The binder covers a mixed surface on an HTH marR-type domain-containing protein from Spartinivicinus. Helices and neighboring strands form a nonpolar patch bordered by charged side chains, with a loop to one side.

Target sequence: MSDLKTDSLTSALQVFRDIDPSLTIDQLIVLLTLGKEGPLRSADIKQKLNLSHHNFADVIEPLFNGHTIRKQSNASFIESGTYADDHRQRVVYVNDDGMKVLKTALSHLS

Starting minibinder, 81 residues: SLEEEFKKLEKRMKNNAFIVADLVEDGGDEEFAKKKIKKYEKEIKEAVKELLKETKDKELSKRVRKYEKAFLKFMKEKSKN

Modelled complex:
């Protein structure tokens, strides 16, 4: 890989690290997947990323509620909702704060 | 502001309810789901208690207690399944 691609990826990852140094790789992949695909059901996320039932809960919780590592509260990056007003079609999607972070990080790759 | 803090707490209740509903619907590990339920009940009760100490607004307090009651009822219903 060229040094330019490595530097660009490093810069993008630094955006995430600066916002929340506690984010895991699985959490970043979930956030990126939702940013690309839009709202997804829990089952769809689990299938796409091969996450177990337990791993999914632990991965998604900090993305919903933020981490308490810094005195300033981290913003939540995702929210829950319903697709087509059907209570059985619960979905997760990237909120406004999460989209801002994604756009900033991805700007380093282009 | 206290209204912004309440909106964050409301969102936290909604998000925690989502996680619990997902865990219970998959029917996986009953013990794991009950652990999450008890954790969230404790966290929400503590957060509500802290918020209510900071507000003198009786209408806000009434709304906060209403949401807490609904959340805890939902958690109790999910813990029975």
């Amino acid at each position: 890989m060229s040094d330019l691609k490595t530097d660009s990826l490093t810069s993008a990852l630094q955006v995430f690290r600066d916002i929340d140094p506690s984010l895991t790789i699985d959490q970043l992949i979930v956030l990126l997947t939702l940013g690309k695909e839009g709202p997804l059901r829990s089952a769809d996320i689990k299938q796409k990323l091969n996450l177990s039932h337990h791993n999914f809960a632990d991965v998604i919780e900090p993305l919903f509620n933020g981490h308490t590592i810094r005195k300033q509260s981290n913003a939540s990056f995702i929210e829950s909702g319903t697709y087509a007003d059907d209570h059985r079609q619960r979905v997760v999607y990237v909120n406004d704060d999460g989209m801002k972070v994604l756009k900033t990080a991805l700007s380093h790759l282009s | 502001s206290l209204e912004e803090e309440f909106k964050k707490l409301e969102k936290r209740m909604k998000n925690n309810a989502f996680i619990v509903a997902d865990l219970v619907e998959d029917g996986g590990d009953e013990e794991f789901a009950k652990k999450k339920i008890k954790k969230y009940e404790k966290e929400i009760k503590e957060a509500v208690k802290e918020l209510l100490k900071e507000t003198k607004d009786k209408e806000l307090s009434k709304r906060v207690r209403k949401y807490e009651k609904a959340f805890l009822k939902f958690m109790k219903e999910k813990s029975k399944n």

The binder's first helix lays Phe18 and Ile19 against target Phe64, while its second helix directs Lys36, Lys39 and Tyr40 toward target Glu61. All structures and binding effects here are computed rather than measured.

## Design 1

If F18M and I19S are made, is the result a stronger or weaker binder? Far weaker, by prediction. In the starting design, Phe18 rests against target Phe64, Ser80, Arg90 and Val92, and the binder's Ile19 against target Ile60, Glu61 and Phe64. The variant cannot be placed reliably on the target. A flexible methionine and a small polar serine probably cover this patch poorly, though their effects cannot be separated.

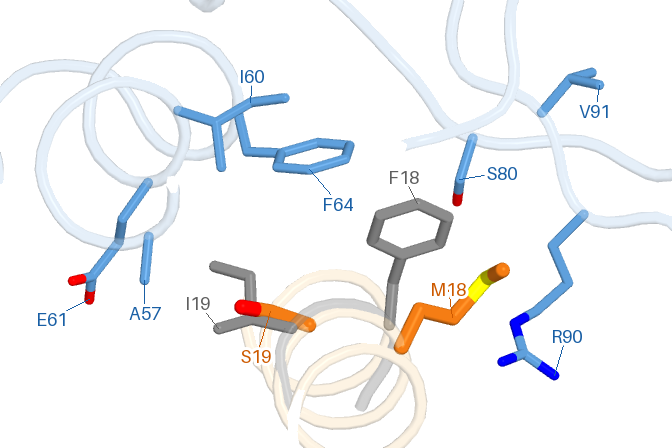
F18M and I19S near target Ile60, Phe64 and Arg90, with old side chains gray, new ones orange and target residues blue. Only one of the repeated predictions is pictured each time, with dashes for its possible hydrogen bonds; the discussion ignores those that don't recur across predictions.

## Design 2

With K11Q and D22F, does the binder hold the target any differently? Yes, it is predicted to hold less well than the start. Both swaps remove salt bridges from the first helix. Gln11 still touches target Glu79, without the charge pairing. The binder's Phe22 meets target Ser42, His53 and Phe56, but cannot replace aspartate's hydrogen bond to Ser42 or its bridge to target Lys46.

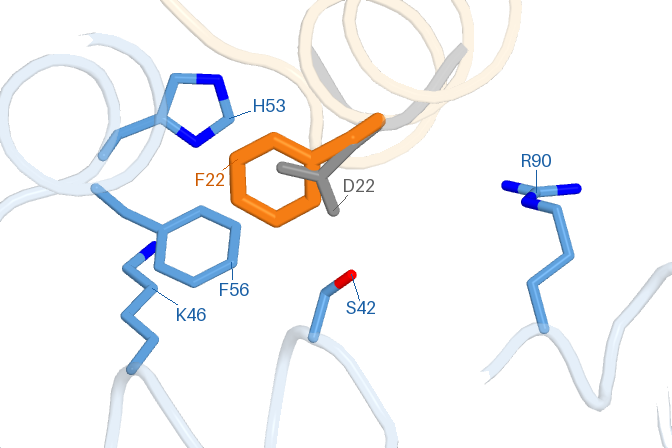
D22F beside target Ser42, Lys46, His53 and Phe56.

## Design 3

If I introduce R12N and F32Y, does binding go down? No, predicted binding goes up. On the first helix, Arg12 lies against target Asn65, whereas asparagine hydrogen-bonds to the backbone of target Ile69. On the second, Tyr32 keeps the ring contact with target His54 and adds a hydrogen bond to target Asp58. Either bond could explain the gain. Elsewhere, binder Glu54 pairs with target Arg70, while binder Asp26 loses its bonds to target Lys46 and His53. Both swaps are carried forward.

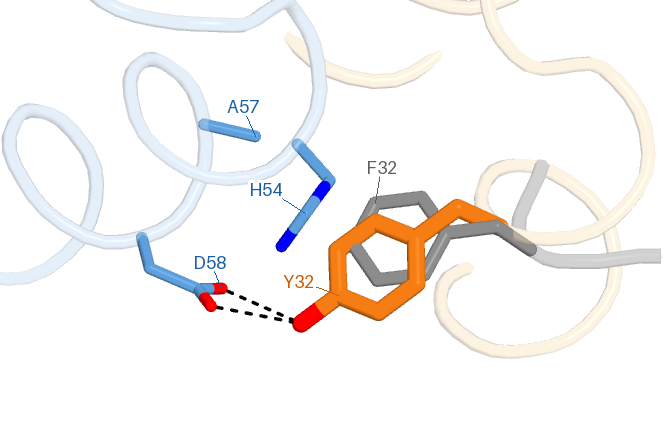
F32Y beside target His54, Ala57 and Asp58.

## Design 4

Is the F18L and Y40I variant worth pursuing for binding? No, it is predicted to bind far worse than the best design so far. Leucine reaches the same four target residues as Phe18, though without a broad ring. Isoleucine loses Tyr40's hydrogen bond to target Glu61, and binder Lys39 lets go of that glutamate too. Poorer packing, lost polar bonds or both may be responsible.

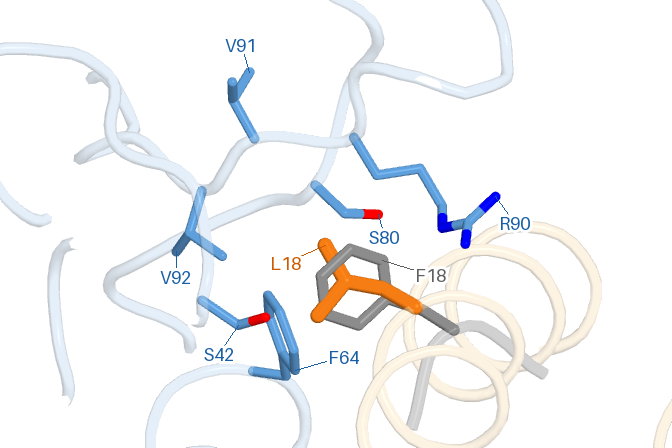
F18L among target Phe64, Ser80, Arg90 and Val92.

## Design 5

Would E25R make a stronger or weaker binder? Neither; the prediction is comparable to before. Glu25, in the binder's loop, forms a salt bridge with target Arg90, while arginine only grazes target Ser42. Since even a charge reversal is tolerated, that bridge probably contributes little. The swap is not kept.

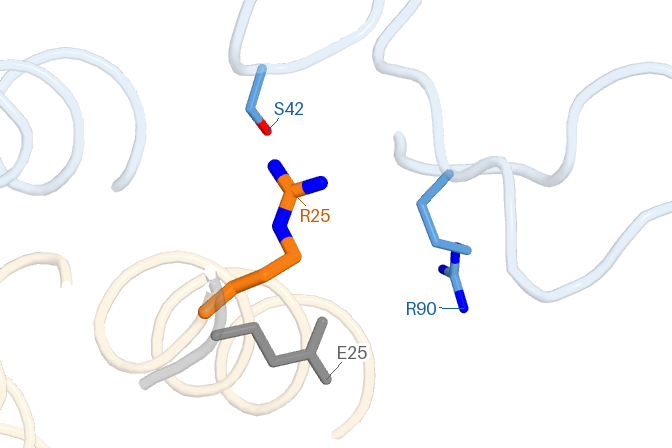
E25R near target Ser42 and Arg90.

## Design 6

If we swap in N12Y, does the binder's hold change? Not really; the modelled hold is about the same. Tyrosine gives up the hydrogen bond to the backbone of target Ile69 and lies against target Asn65 and Ile69. The wider contact may offset the lost bond. The binder keeps Asn12.

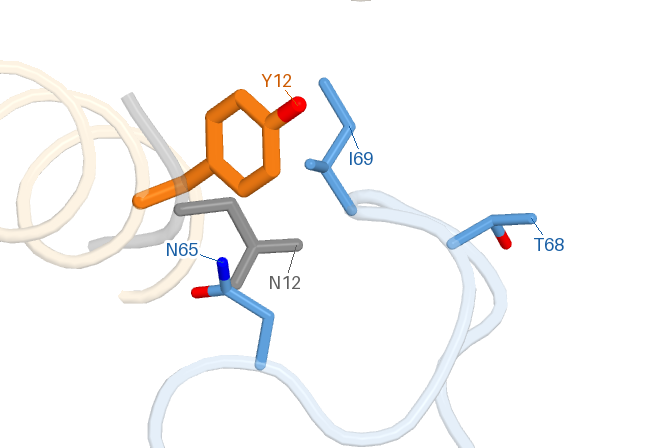
N12Y beside target Asn65, Thr68 and Ile69.

## Design 7

If I introduce K8L and E25V, does binding drop? No, it is expected to hold steady. Lys8, early in the first helix, only skims the target loop around Ile69 and Arg70, as does leucine. Valine removes the bridge to target Arg90, again suggesting that it is dispensable. Neither swap is kept.

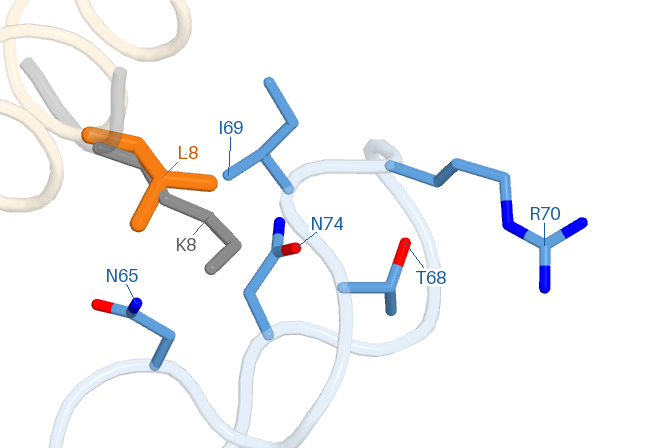
K8L near target Thr68, Ile69 and Arg70.

## Design 8

Is I19H with D26Q worth pursuing? No, predicted binding is far worse, and no dependable bound arrangement emerges. In the best design so far, Ile19 sits against target Glu61 and Phe64, while the binder's loop residue Asp26 hardly reaches target His53. A polar histidine in a nonpolar site is therefore the likelier cause, though it is not tested alone.

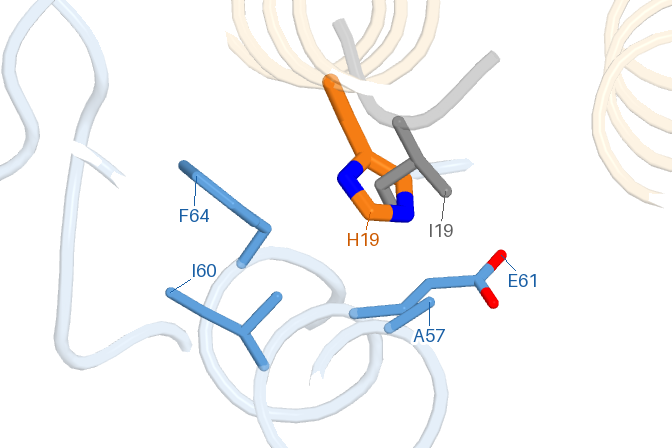
I19H near target Ala57, Ile60, Glu61 and Phe64.

## Design 9

Would you call a binder with L23T and I44M stronger or weaker? Weaker, as modelled. Leu23, at the end of the first helix, covers target His53 and Ala57; the shorter, more polar threonine just brushes Ala57. Methionine on the second helix loses only a faint contact with target Ile69, so the missing leucine seems the more plausible cost.

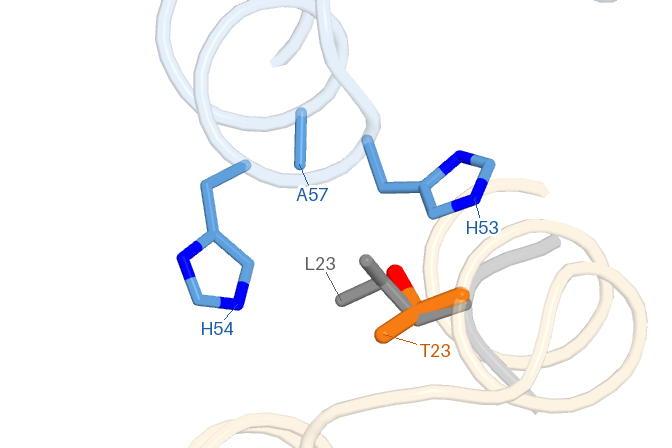
L23T beside target His53, His54 and Ala57.

## Design 10

Do G27M and K39R change the binder's hold? Yes, it is predicted to loosen. Arginine preserves lysine's salt bridge to target Glu61. In the binder's loop, methionine settles against target His53, which glycine scarcely reaches, while binder Leu23 loses that contact. The methionine may displace a useful neighbor, but arginine's different shape could also matter.

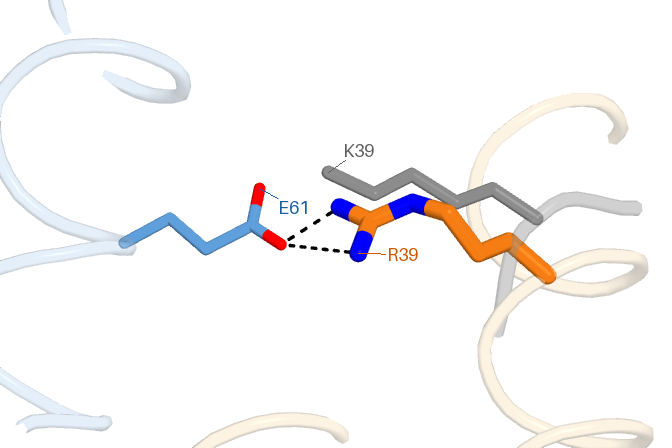
K39R beside target Glu61.

## Design 11

So if I introduce N16D, does binding go down? No, computed binding holds steady. Asn16 on the first helix hydrogen-bonds to target Asn65, and the similarly sized aspartate makes no lasting contact. Water may readily replace that bond. The swap is not carried forward.

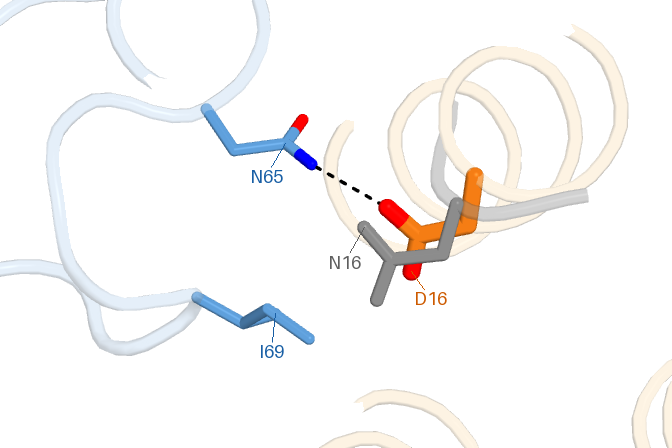
N16D near target Asn65 and Ile69.

## Design 12

Is the A17K and E41S variant worth pursuing? Yes, it is predicted to bind better. These positions lie on the first and second helices, and neither touches the target consistently before or after, so the contacts do not explain the gain. An effect on the binder's fold or overall charge is possible. Both swaps join the best design so far.

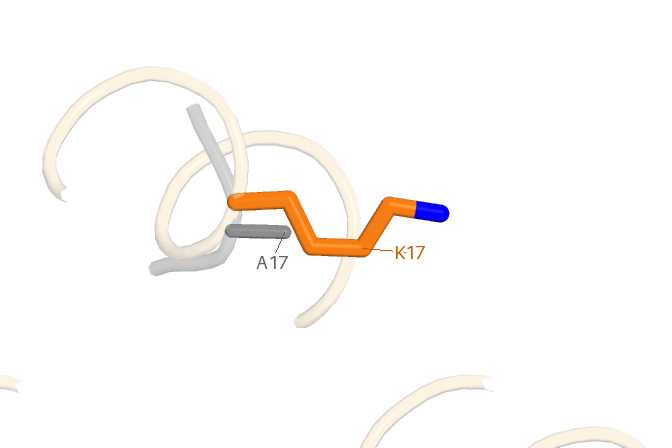
A17K, with no target residue close enough to be drawn.

## Design 13

If N16T and A47W are made, is the binder stronger or weaker? Much weaker, by prediction. Threonine loses the hydrogen bond to target Asn65, a loss tolerated with N16D. On the second helix, an alanine that grazes target Ile69 becomes a tryptophan pressed against target Arg70. Its bulk may shift the helix, since binder Tyr32 and Glu54 also lose contacts, although threonine's poor fit to helices could contribute.

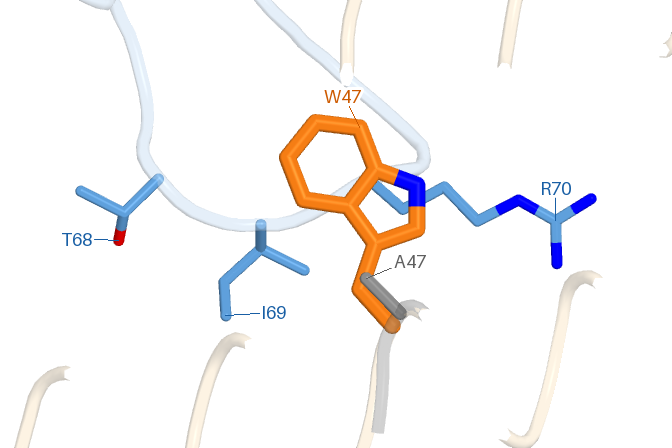
A47W beside target Thr68, Ile69 and Arg70.

## Design 14

If we swap in D22S and E25M, does the binder hold on differently? Yes, it loses much of its predicted hold. Short, neutral serine only skims target Ser42, Lys46 and Phe56, giving up aspartate's hydrogen bond and salt bridge. Methionine drops the bridge to target Arg90. Because arginine and valine are tolerated at binder position 25, the loss of Asp22 probably matters more.

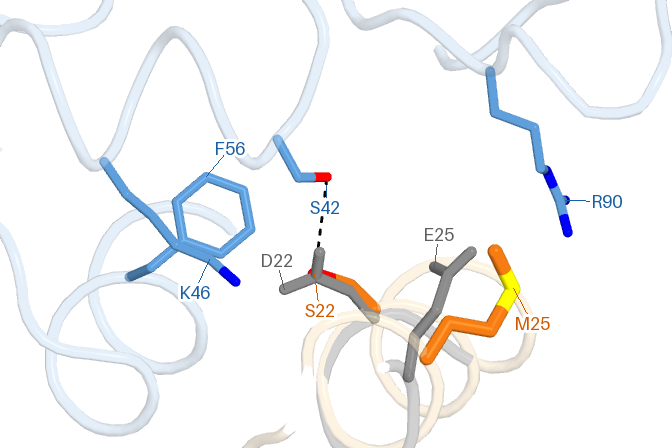
D22S and E25M near target Ser42, Lys46, Phe56 and Arg90.

## Design 15

Does binding go down with F18W and Y40A? Yes, predicted binding drops sharply. Tryptophan keeps the partners of binder Phe18 and adds target Phe56, but touching more need not mean fitting better. Alanine cannot reach target Glu61 as tyrosine does, and binder Lys39 again loses its bridge there. Crowding at one site or lost bonds at the other could account for the drop.

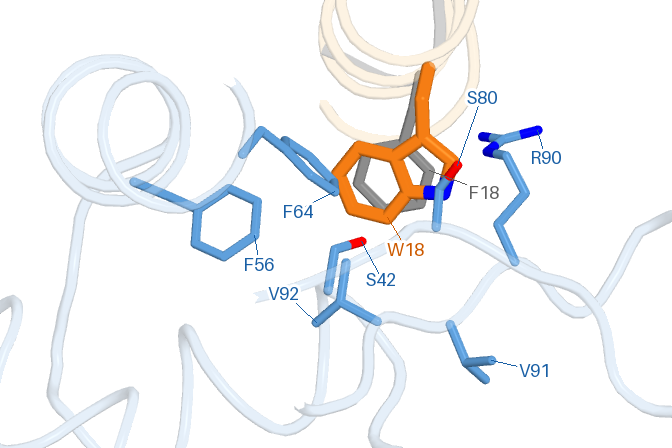
F18W among target Phe56, Phe64, Ser80, Arg90 and Val92.

## Design 16

Is N15S with E43K worth pursuing? Not for binding, which is computed to be about the same. On the first helix, serine retains asparagine's contact with target Phe64 but loses its hydrogen bond to target Ser80. On the second, lysine gives up glutamate's glancing contact with target Ile69. Neither original side chain looks essential, and neither swap is kept.

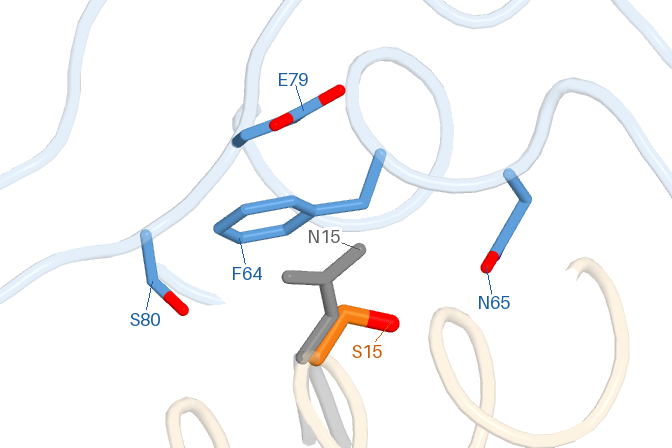
N15S near target Phe64, Asn65, Glu79 and Ser80.

## Design 17

Would F18I and Y40N give a stronger or weaker binder? Far weaker, as modelled. Of the residues surrounding binder Phe18, isoleucine retains only target Arg90, and asparagine appears too short to reproduce tyrosine's bond to target Glu61. Binder Asp22 also loses its bridge to target Lys46, suggesting that the first helix sits less snugly.

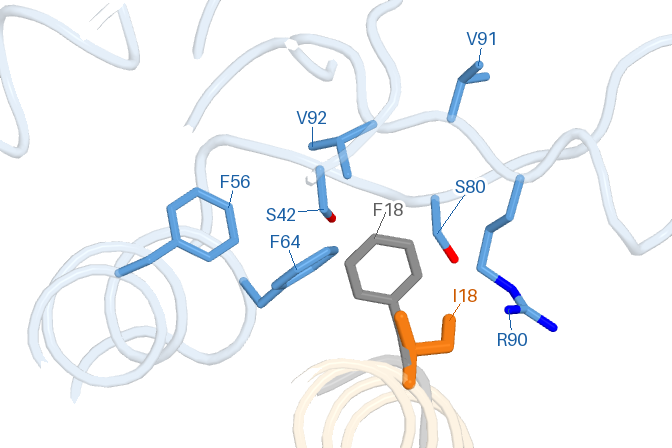
F18I near target Phe64, Ser80, Arg90 and Val92.

## Design 18

With K8N, does the binder hold the target any differently? Yes, it is predicted to hold on better. Lysine merely brushes the target loop, whereas asparagine rests against target Arg70 and hydrogen-bonds to its backbone. Binder Leu9 now meets Arg70 too, and binder Asn12 and Asn15 bond to the backbones of target Thr68 and Phe64. A short, neutral amide plausibly suits this positively charged loop, offering a bond that leucine cannot. The swap is kept.

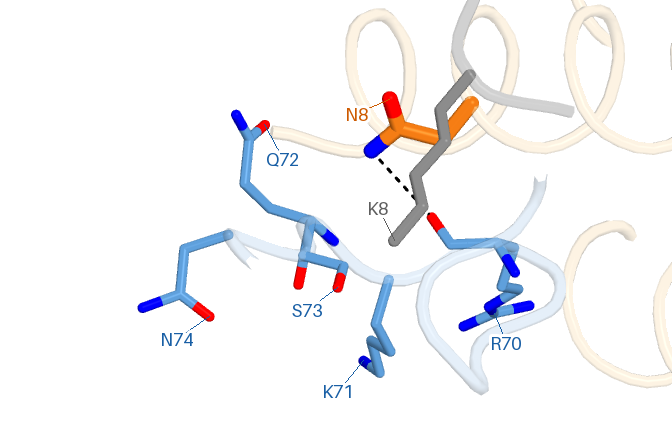
K8N beside target Arg70, Lys71 and Gln72.

## Design 19

If I introduce N8W and K11V, does binding go down? Yes, computed binding falls steeply. Tryptophan abandons the backbone bond to target Arg70 and leans on target Ser76, while valine loses lysine's hydrogen bond to that serine. Binder Glu5 also loses its bridge to target Lys71. Together, these hydrophobic swaps seem to undo the polar network along the loop.

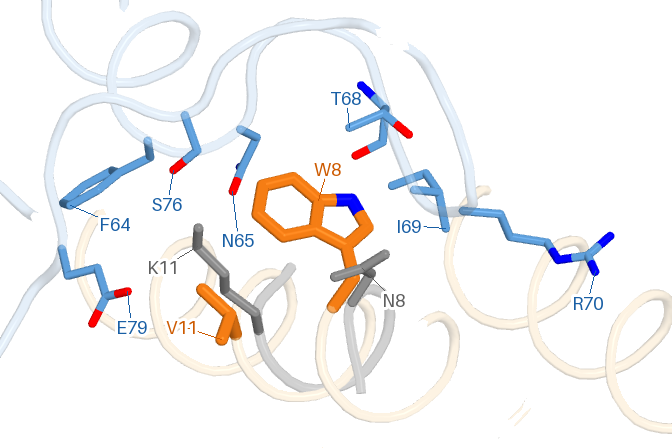
N8W and K11V near target Arg70, Ser76 and Glu79.

## What the predictions favor

The best design overall is design 18, which carries K8N, R12N, A17K, F32Y and E41S and is predicted to bind far better than the start.

Final sequence: SLEEEFKNLEKNMKNNKFIVADLVEDGGDEEYAKKKIKKYSKEIKEAVKELLKETKDKELSKRVRKYEKAFLKFMKEKSKN

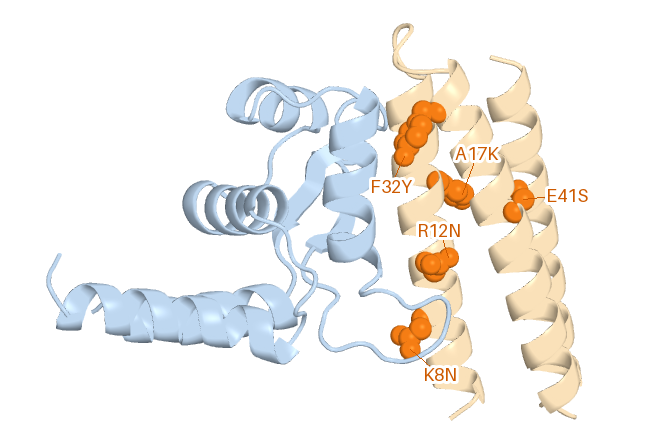
The final complex, with the target pale blue, the binder pale orange and side chains that differ from the start as orange spheres.

The predictions favor a nonpolar center on the binder: Phe18 and Ile19 over target Phe64, with Leu23 against target His53 and Ala57. Around it, they favor Asp22 for target Ser42 and Lys46, and the binder's Tyr32, Lys36, Lys39 and Tyr40 as hydrogen-bond donors and positive charges for target Asp58 and Glu61. Most of this is inferred from paired swaps, and the role of binder Lys36 rests on contacts alone.

Along the target loop, small amides that reach the backbone do well. Asparagine at binder position 8 is the only gain traced to a single swap, while position 12 accepts asparagine or tyrosine. Binder positions 15, 16, 25 and 43 tolerate some change, and Lys17 and Ser41 help as a pair without steady contacts.

The changes to avoid, by prediction, are polar side chains in the nonpolar center, replacement of binder Phe18 or Tyr40, loss of the acid at position 22, and probably tryptophan at positions 8 or 47 beside the target loop.